# A helical minibinder for a replication factor C domain

A surface that mixes hydrocarbon with charge poses a double problem: a binder must cover the nonpolar parts closely without stripping water from charged groups it cannot pair. The target here, a replication factor C C-terminal domain-containing protein from Agaricomycotina, offers such a surface, built mostly from helices. Every binding effect described below, like every structure, is computed rather than measured.

Target sequence: MRVAAPNRVEMQTVMQHVSKRAGFDLPPEVADKIIDDSAGNLRKAILCLEALKMQPDLTNSSLAIAKPDWESYCHKVADLILSEQTPARVMEVRQKFYELLSHCIPPTVILKTVADRVVEKVDEQIKADVIHWAAIYETRMRIGSKKIYHLEAWVIKVMSIYKHFFYDMDLSGFD

Starting binder: MSDESDSEELPEAVMDEFDDAIEEFLRAADDDDDDDDDDDDEEEEEILEKLLAAFAFLLRALDKS

This is the structural model for those sequences.
């Protein structure tokens, strides 16, 4: 019953056939990367191939996902962080971090991209703290072994900073 | 004792416990003992839940209406 998913050779054959019909040469090294990223999912592999066809430069073999998609995804994560500060929202953000990591986006790139978006959207009084803790967790991430934990800790810290800022404003503004 | 002269609304003890929970979480992440995943990472989930509980407690202290 294991013939429902194509094996690597079948995926390579289909991808070469699709690229030939689309009129471009698919380097075997790029094909192997797409197959690895797709984890045996032929439909995902074909979608990745179509995204590569739309790019004018196929020599960049490090692209497993089109750049705008992962950057947009990181920006969505930042928007989620700022929209609600709850443990449930932390778990949503955690799931999105796992998805980014599974598409081979480096954790330091994730952190910097999310932090830059947060900095663009918060009050000046918070920006320094967001950058400060991003730098601390990036350094620890470089030393430590479990990168996802440092991303999660940073998210929780930023949420606490954001909520505390509005708590201080409420005290000063309400009587 | 001079500690009683600080009557701020947000308890500093809540912030201290939150910061401690973050450090415990990160210490567990940095302590890469002998990568034995055979025993299920239930300790890992427990550490995360402990951090989230401290976060939830902080949020309740900060959520005045």
């Amino acid at each position: 019953m294991r013939v429902a998913a194509p094996n690597r050779v079948e995926m390579q054959t289909v991808m070469q056939h699709v690229s030939k019909r689309a009129g471009f040469d698919l380097p075997p090294e790029v094909a192997d990367k797409i197959i690895d990223d797709s984890a045996g999912n032929l439909r995902k592999a074909i979608l990745c191939l179509e995204a590569l066809k739309m790019q004018p430069d196929l020599t960049n073999s490090s692209l497993a996902i089109a750049k705008p998609d992962w950057e947009s995804y990181c920006h969505k994560v930042a928007d989620l962080i700022l929209s609600e500060q709850t443990p449930a929202r932390v778990m949503e953000v955690r799931q999105k971090f796992y998805e980014l990591l599974s598409h081979c986006i480096p954790p330091t790139v994730i952190l910097k991209t999310v932090a830059d978006r947060v900095v663009e959207k918060v009050d000046e009084q918070i920006k320094a703290d967001v950058i400060h803790w991003a730098a601390i967790y990036e350094t620890r991430m470089r030393i430590g072994s479990k990168k996802i934990y440092h991303l999660e800790a940073w998210v929780i810290k930023v949420m606490s900073i954001y909520k505390h800022f509005f708590y201080d404003m409420d005290l000063s503004g309400f009587d | 004792m001079s500690d009683e002269s600080d009557s701020e609304e947000l308890p500093e003890a809540v912030m201290d416990e939150f910061d401690d929970a973050i450090e415990e979480f990160l210490r567990a992440a940095d302590d890469d003992d002998d990568d034995d995943d055979d025993d299920d990472d239930e300790e890992e989930e427990e550490i995360l839940e402990k951090l989230l509980a401290a976060f939830a407690f902080l949020l309740r202290a900060l959520d005045k209406s």

The binder has 65 residues and presents two helices joined by an acidic loop. All mutations are in the binder, and the partners they contact, numbered from 85 upward, belong to the target. Each mutant is compared with the baseline, the best design so far.

## The loop and the two helices

Ala29Ser with Asp32Glu leaves predicted binding about the same. Ser29 keeps the alanine's contact with the target's Tyr149 but loses its backbone hydrogen bond to Ser145. Glu32, longer than the previously unengaged aspartate, forms a salt bridge with Lys146. Gain and loss may cancel, and the baseline stays.

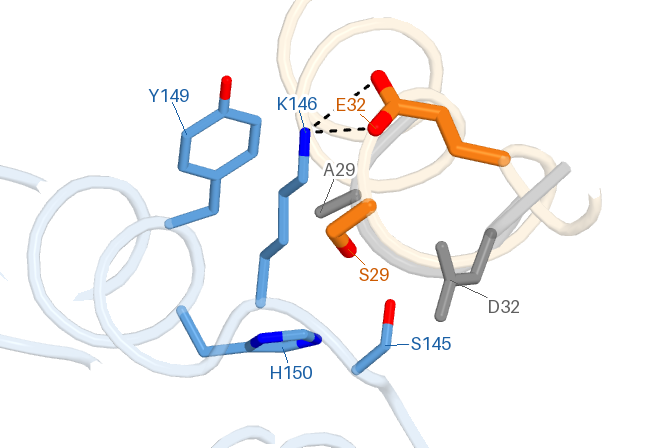
Ala29Ser and Asp32Glu near the target's Ser145, Lys146 and Tyr149, with the old binder overlaid on the new pose; close-ups show old side chains in gray, new ones in orange and target residues in blue. Throughout, dashed lines are the polar contacts of just the one model drawn; only those that persist from model to model count as bonds in the text.

Leu26Tyr with Leu48Ser is strongly disfavored by the calculation, and is dropped. In the baseline, Leu26 nestles among Tyr137, Arg140, Tyr149, His150 and Ala153, while Leu48 lies against Met91 and Arg94. The mutant cannot be placed reliably. Tyrosine may crowd the first site, or serine may leave the second uncovered.

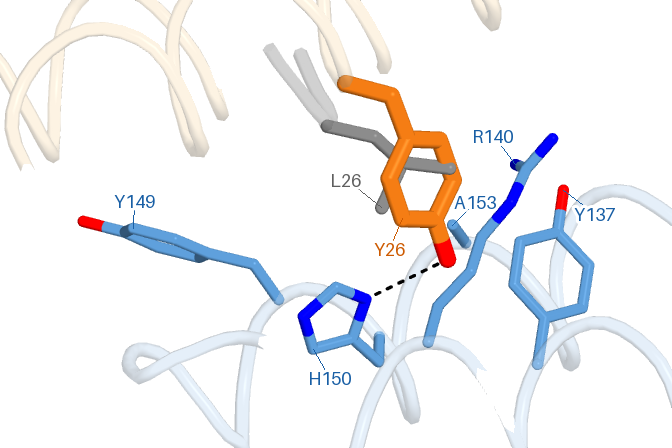
Leu26Tyr among the target's Tyr137, Arg140, Tyr149, His150 and Ala153.

Leu10Glu with Leu51Arg is predicted to bind far more weakly. The leucines touch His164 and Ile156, respectively, and without them the binding geometry is uncertain. Arginine facing the nonpolar Ile156 is a plausible liability, since burying a charge is costly, but the mutations are not separated. Neither is kept.

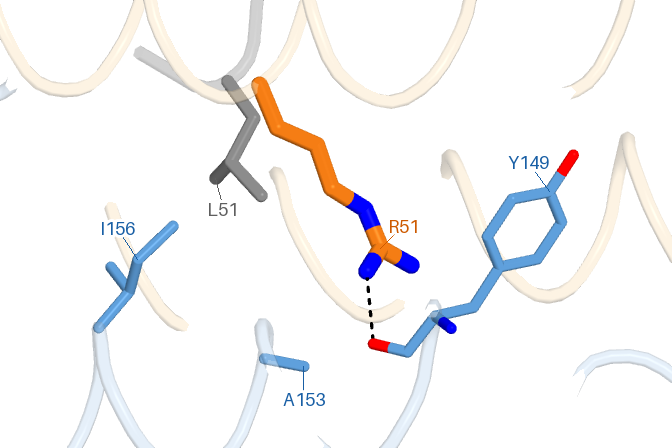
Leu51Arg beside the target's Tyr149, Ala153 and Ile156.

Glu9Leu with Leu58Lys underperforms in silico and is set aside. Glu9 grazes Tyr167 and Leu171, whereas Leu9 finds no lasting partner. Lys58 turns a marginal contact with Ser160 into a hydrogen bond, which may not repay the cost of drawing a charged amine out of water.

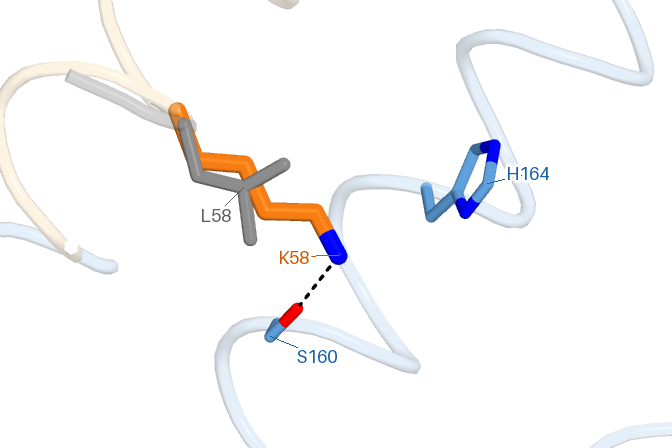
Leu58Lys near the target's Ser160 and His164.

Ile22Gln with Leu26Phe is predicted to destabilize the complex, so the baseline stands. No dependable pose emerges. Ile22 ordinarily rests against Lys157, whose hydrocarbon stem may suit a nonpolar neighbor better than an amide. Position 26 again receives a ring, which may be too bulky for the space beside Tyr137.

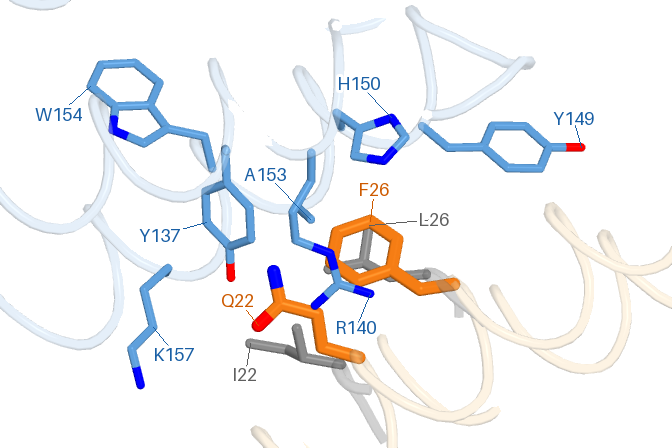
Leu26Phe and Ile22Gln overlaid on the earlier pose, with the target's Tyr137, Arg140, Tyr149 and Lys157.

## The Pro87 patch and the aromatic contacts

Leu52Ile with Leu59Phe fares much worse in the calculation and is discarded. Leu52 covers Pro87, Val90 and Met91, and Leu59 meets Gln85, Thr86 and Lys163. Both replacements remain hydrophobic, yet the mutant has no well-defined position. Shape is the likely issue: isoleucine branches nearer the backbone, and phenylalanine is larger and more rigid.

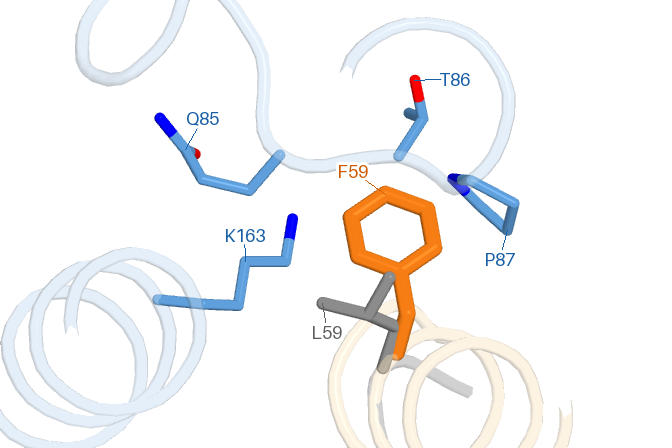
Leu59Phe beside the target's Gln85, Thr86, Pro87 and Lys163.

With Ile22Ala and Leu52Glu, predicted binding is far weaker, and neither is retained. Alanine shortens the side chain facing Lys157, while glutamate brings a carboxylate to the nonpolar Pro87 patch. Either could explain why no convincing arrangement is found.

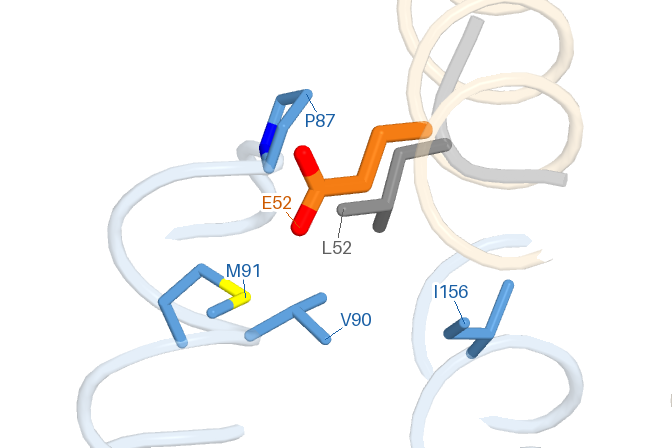
Leu52Glu overlaid on the earlier pose, with the target's Pro87, Val90, Met91 and Ile156.

Phe25Asn with Asp32Ala is disfavored by the calculation, leaving the baseline in place. Phe25 lies against Tyr149 and Glu152, but the small, polar asparagine holds neither. Position 32 is unengaged before and after. Several other contacts shift, including loss of the Ala29 hydrogen bond, though the missing ring is the likelier cause.

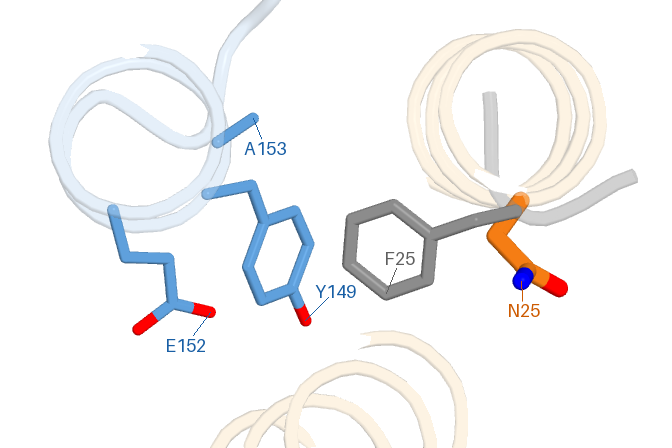
Phe25Asn near the target's Tyr149, Glu152 and Ala153.

Phe55Met with Leu62Tyr is predicted to destabilize the complex severely, and is dropped. Phe55 spans a broad site formed by Gln85, Thr86, Pro87, Val90, Ile156, Met159 and Ser160, while Leu62 meets Lys163, His164 and Tyr167. The mutant's placement is unresolved. Flexible methionine may fill the site less well than a flat ring, although Tyr62 could also interfere.

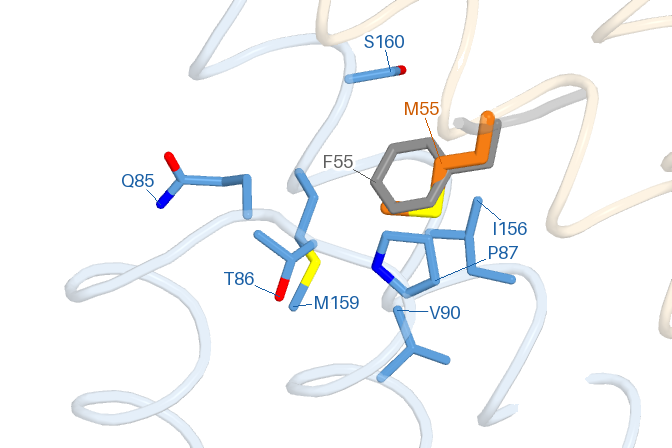
Phe55Met overlaid on the earlier pose, with the target's Pro87, Val90, Ile156 and Met159.

Ala29Phe with Leu52Ile underperforms badly in silico and is not adopted. Again there is no trustworthy pose. Ala29 sits close to Ser145 and Tyr149, perhaps too close to admit a ring. Isoleucine at 52 has now appeared in two strongly disfavored mutants, which makes it suspect without isolating its effect.

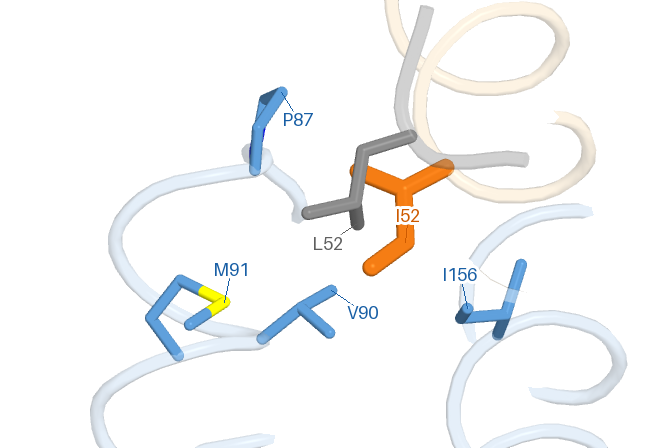
Leu52Ile against the target's Pro87, Val90, Met91 and Ile156.

## The rim around Arg140 and Tyr149

Asp30Glu with Asp32Met is predicted to bind more tightly and becomes the baseline. Position 30 remains marginal, brushing Lys146 and His150 instead of Arg140, Gly144 and His150. Met32 reaches Tyr149, where aspartate had no partner. The binder's Pro11 and Met15 also gain contacts, while the Ala29 hydrogen bond and some packing by Phe25 and Leu26 disappear. Nonpolar cover for Tyr149 may help, but the credit belongs to the pair.

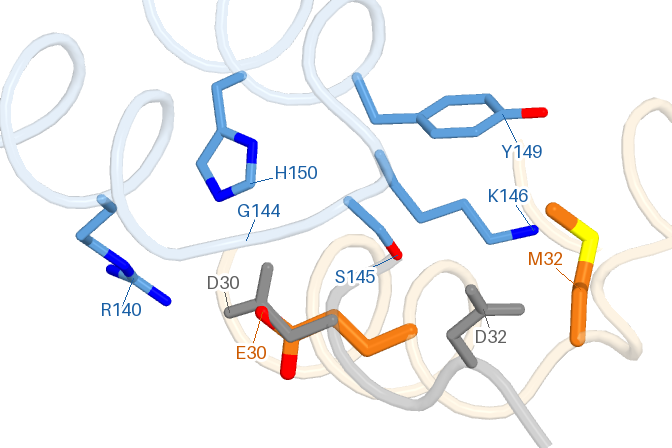
Asp30Glu and Asp32Met near the target's Arg140, Lys146, Tyr149 and His150.

Met15His with Glu44Gln is predicted to bind much more weakly, with an uncertain pose, and is discarded. In this baseline Met15 touches Ser160 and His164. Glu44 pairs with Arg94, hydrogen-bonds to Tyr98 and contacts Tyr149, though it lies near the like-charged Glu152. Glutamine cannot form that salt bridge, and histidine is more polar and rigid than methionine; their separate effects are unknown.

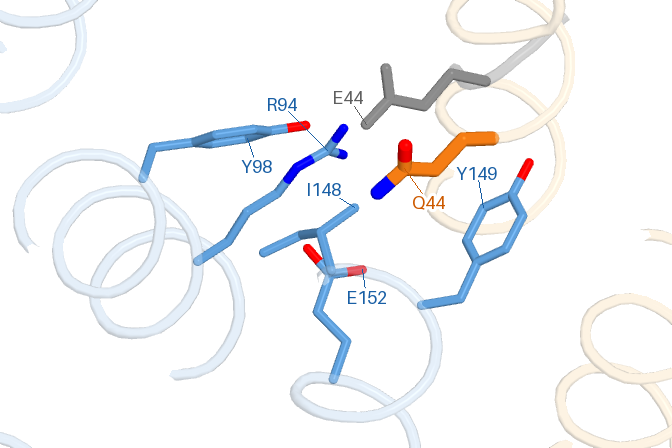
Glu44Gln among the target's Arg94, Tyr98, Tyr149 and Glu152.

Leu26Val with Glu44Leu outperforms the baseline in silico and replaces it. Val26 keeps Tyr137 and gains Arg140, but gives up Tyr149, His150 and Ala153. Leu44 retains only Tyr149, shedding both the polar bonds and the repulsion from Glu152, so the previous mutant's decline is unlikely to reflect the lost salt bridge alone.

The binder's Glu30 now pairs with Arg140 and hydrogen-bonds to His150, although its Arg27 also approaches Arg140 and Met15 and Met32 lose contacts. The smaller valine may let the helix settle where Glu30 can engage.

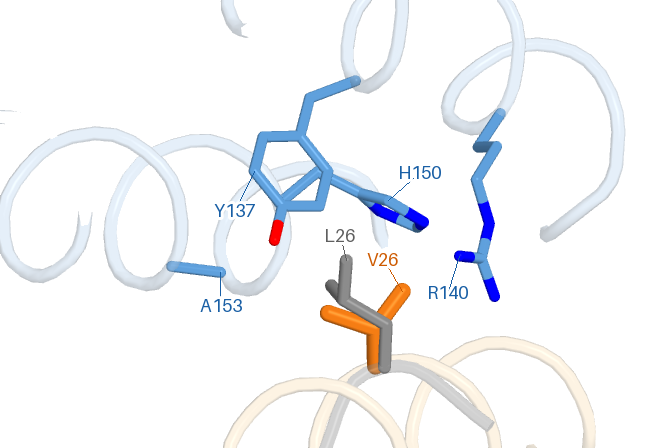
Leu26Val with the target's Tyr137, Arg140, His150 and Ala153, the old binder overlaid on the new pose.

Glu30Asp with Ser65Thr makes no appreciable difference to the prediction and is not carried forward. Aspartate keeps the Arg140 salt bridge and His150 hydrogen bond, while losing the packing against His150. Thr65 gives up a faint contact with Asp170. The carboxylate at 30 seems to matter more here than its reach.

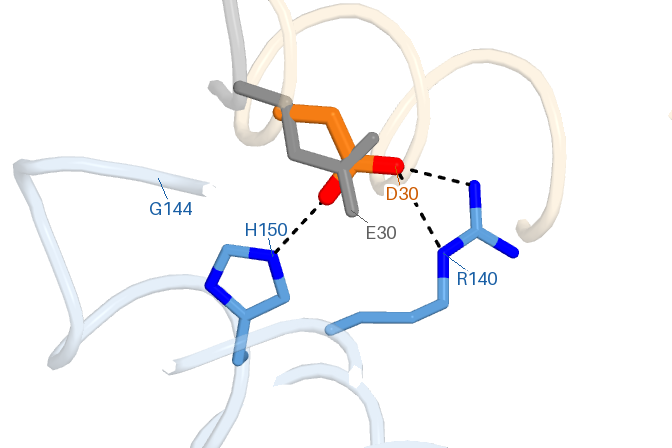
Glu30Asp near the target's Arg140, Gly144 and His150.

## The amino-terminal end, the loop and the core

Leu10Lys with Asp34Leu is neither favored nor disfavored, so the baseline remains. Lys10 abandons the leucine's contacts with His164 and Tyr167, and Leu34 loses a slight touch on Ser145. The binder's Met15 regains His164, perhaps compensating. This tolerance for charge at 10 points toward Leu51Arg as the larger problem in the earlier pair.

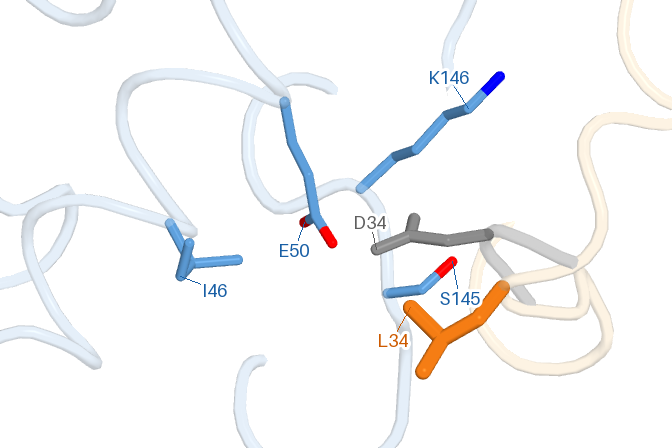
Asp34Leu with the target's Ile46, Glu50, Ser145 and Lys146.

Glu4Arg with Pro11Val is predicted to stabilize the complex, and both are carried forward. Position 4 has no persistent contact in either form. Val11 rests against Tyr167, which proline does not steadily reach in the preceding baseline. The binder's Glu8 also gains Leu171, and Phe55 gains Gln85. Valine supplies nonpolar surface and restores a backbone amide hydrogen to the helix, a plausible benefit, though Arg4 may contribute.

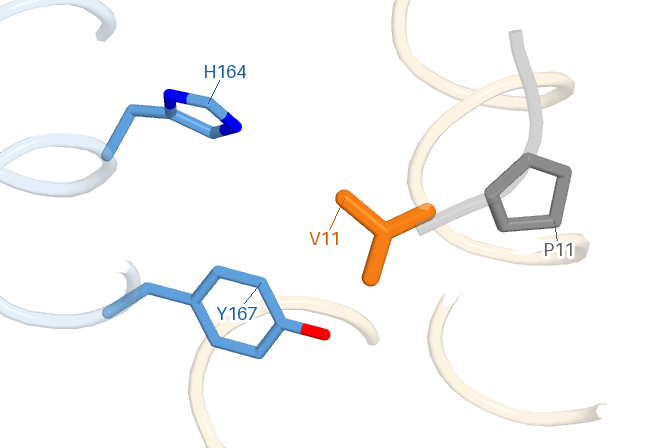
Pro11Val beside the target's His164 and Tyr167.

Val26Phe with Leu59Ala is heavily disfavored by the calculation and is dropped. Phe26 keeps Tyr137 and Arg140, adds Trp133 and Ile136, and forms a backbone hydrogen bond to Arg140. However, the binder's Ile22 loses Ala153 and Ile156, and Glu23 loses its Arg140 salt bridge. Ala59 keeps Lys163 but not Gln85. The ring may gain its contacts by displacing the helix, while alanine removes cover elsewhere.

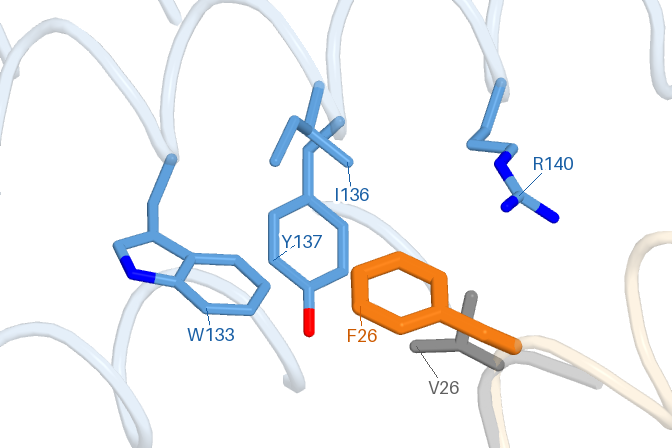
Val26Phe with the target's Trp133, Ile136, Tyr137 and Arg140, the old binder overlaid on the new pose.

Ser7His with Leu52Met performs about as well as the baseline in silico and is not retained. His7 firms up a marginal contact with Tyr167. Met52 still covers Pro87 and Val90 but loses Met91. An unbranched hydrophobic chain thus appears acceptable at 52, unlike, perhaps, a charged or β-branched one.

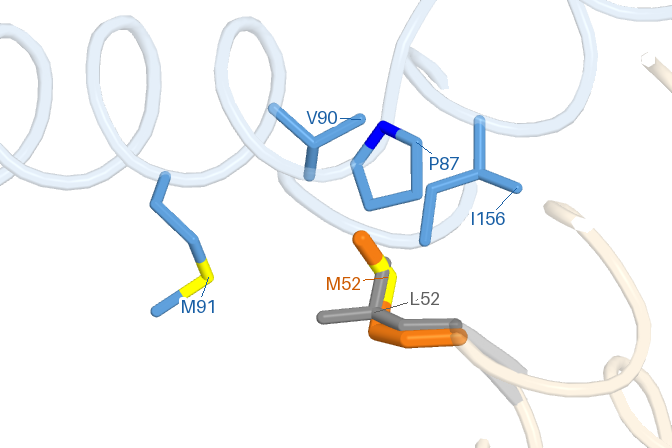
Leu52Met against the target's Pro87, Val90, Met91 and Ile156.

## The whole interface

The best design carries Glu4Arg, Pro11Val, Leu26Val, Asp30Glu, Asp32Met and Glu44Leu. It is predicted to bind far more tightly than the starting binder, with a confidently modelled interface.

Final binder: MSDRSDSEELVEAVMDEFDDAIEEFVRAAEDMDDDDDDDDDEELEEILEKLLAAFAFLLRALDKS

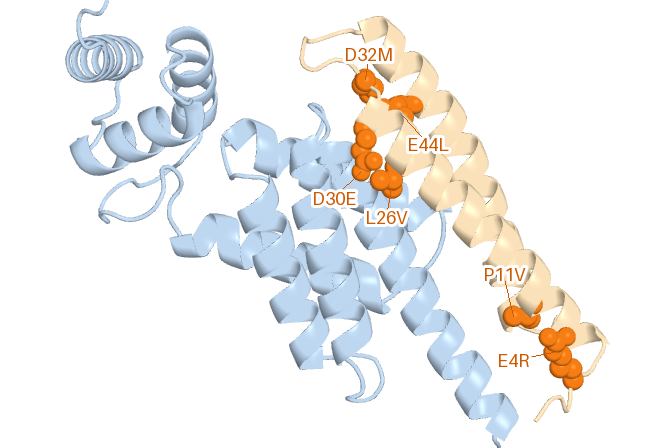
The final complex, with the target in pale blue, the binder in pale orange and side chains that differ from the start as orange spheres.

The predictions favor a hydrophobic core on both binder helices. Phe18, Ile22 and Leu51 gather around the target's Ile156, and Phe55 spans the site from Pro87 to Met159. Leucine or methionine at 52 covers Pro87 and Val90, with Leu59 and Leu62 continuing toward Lys163. The target's tyrosines appear to suit nonpolar partners: Phe25, Ala29 and Leu44 at Tyr149, a compact Val26 at Tyr137, and Val11 at Tyr167.

Around this core, the favored design sets carboxylates against the target's basic residues: Asp19 with Lys157, Glu23 and Glu30 with Arg140, Asp41 with Lys146, Glu45 with Arg94, and Asp63 with Lys163. Aspartate also serves at 30.

Because mutations come in pairs, the warnings are inferences. The calculations argue against rings at 26 or 29, charges at 51 or 52, isoleucine at 52, polar or smaller replacements for Ile22, and loss of the rings at 25 or 55. They favor added contacts only where the existing hydrophobic fit is largely preserved.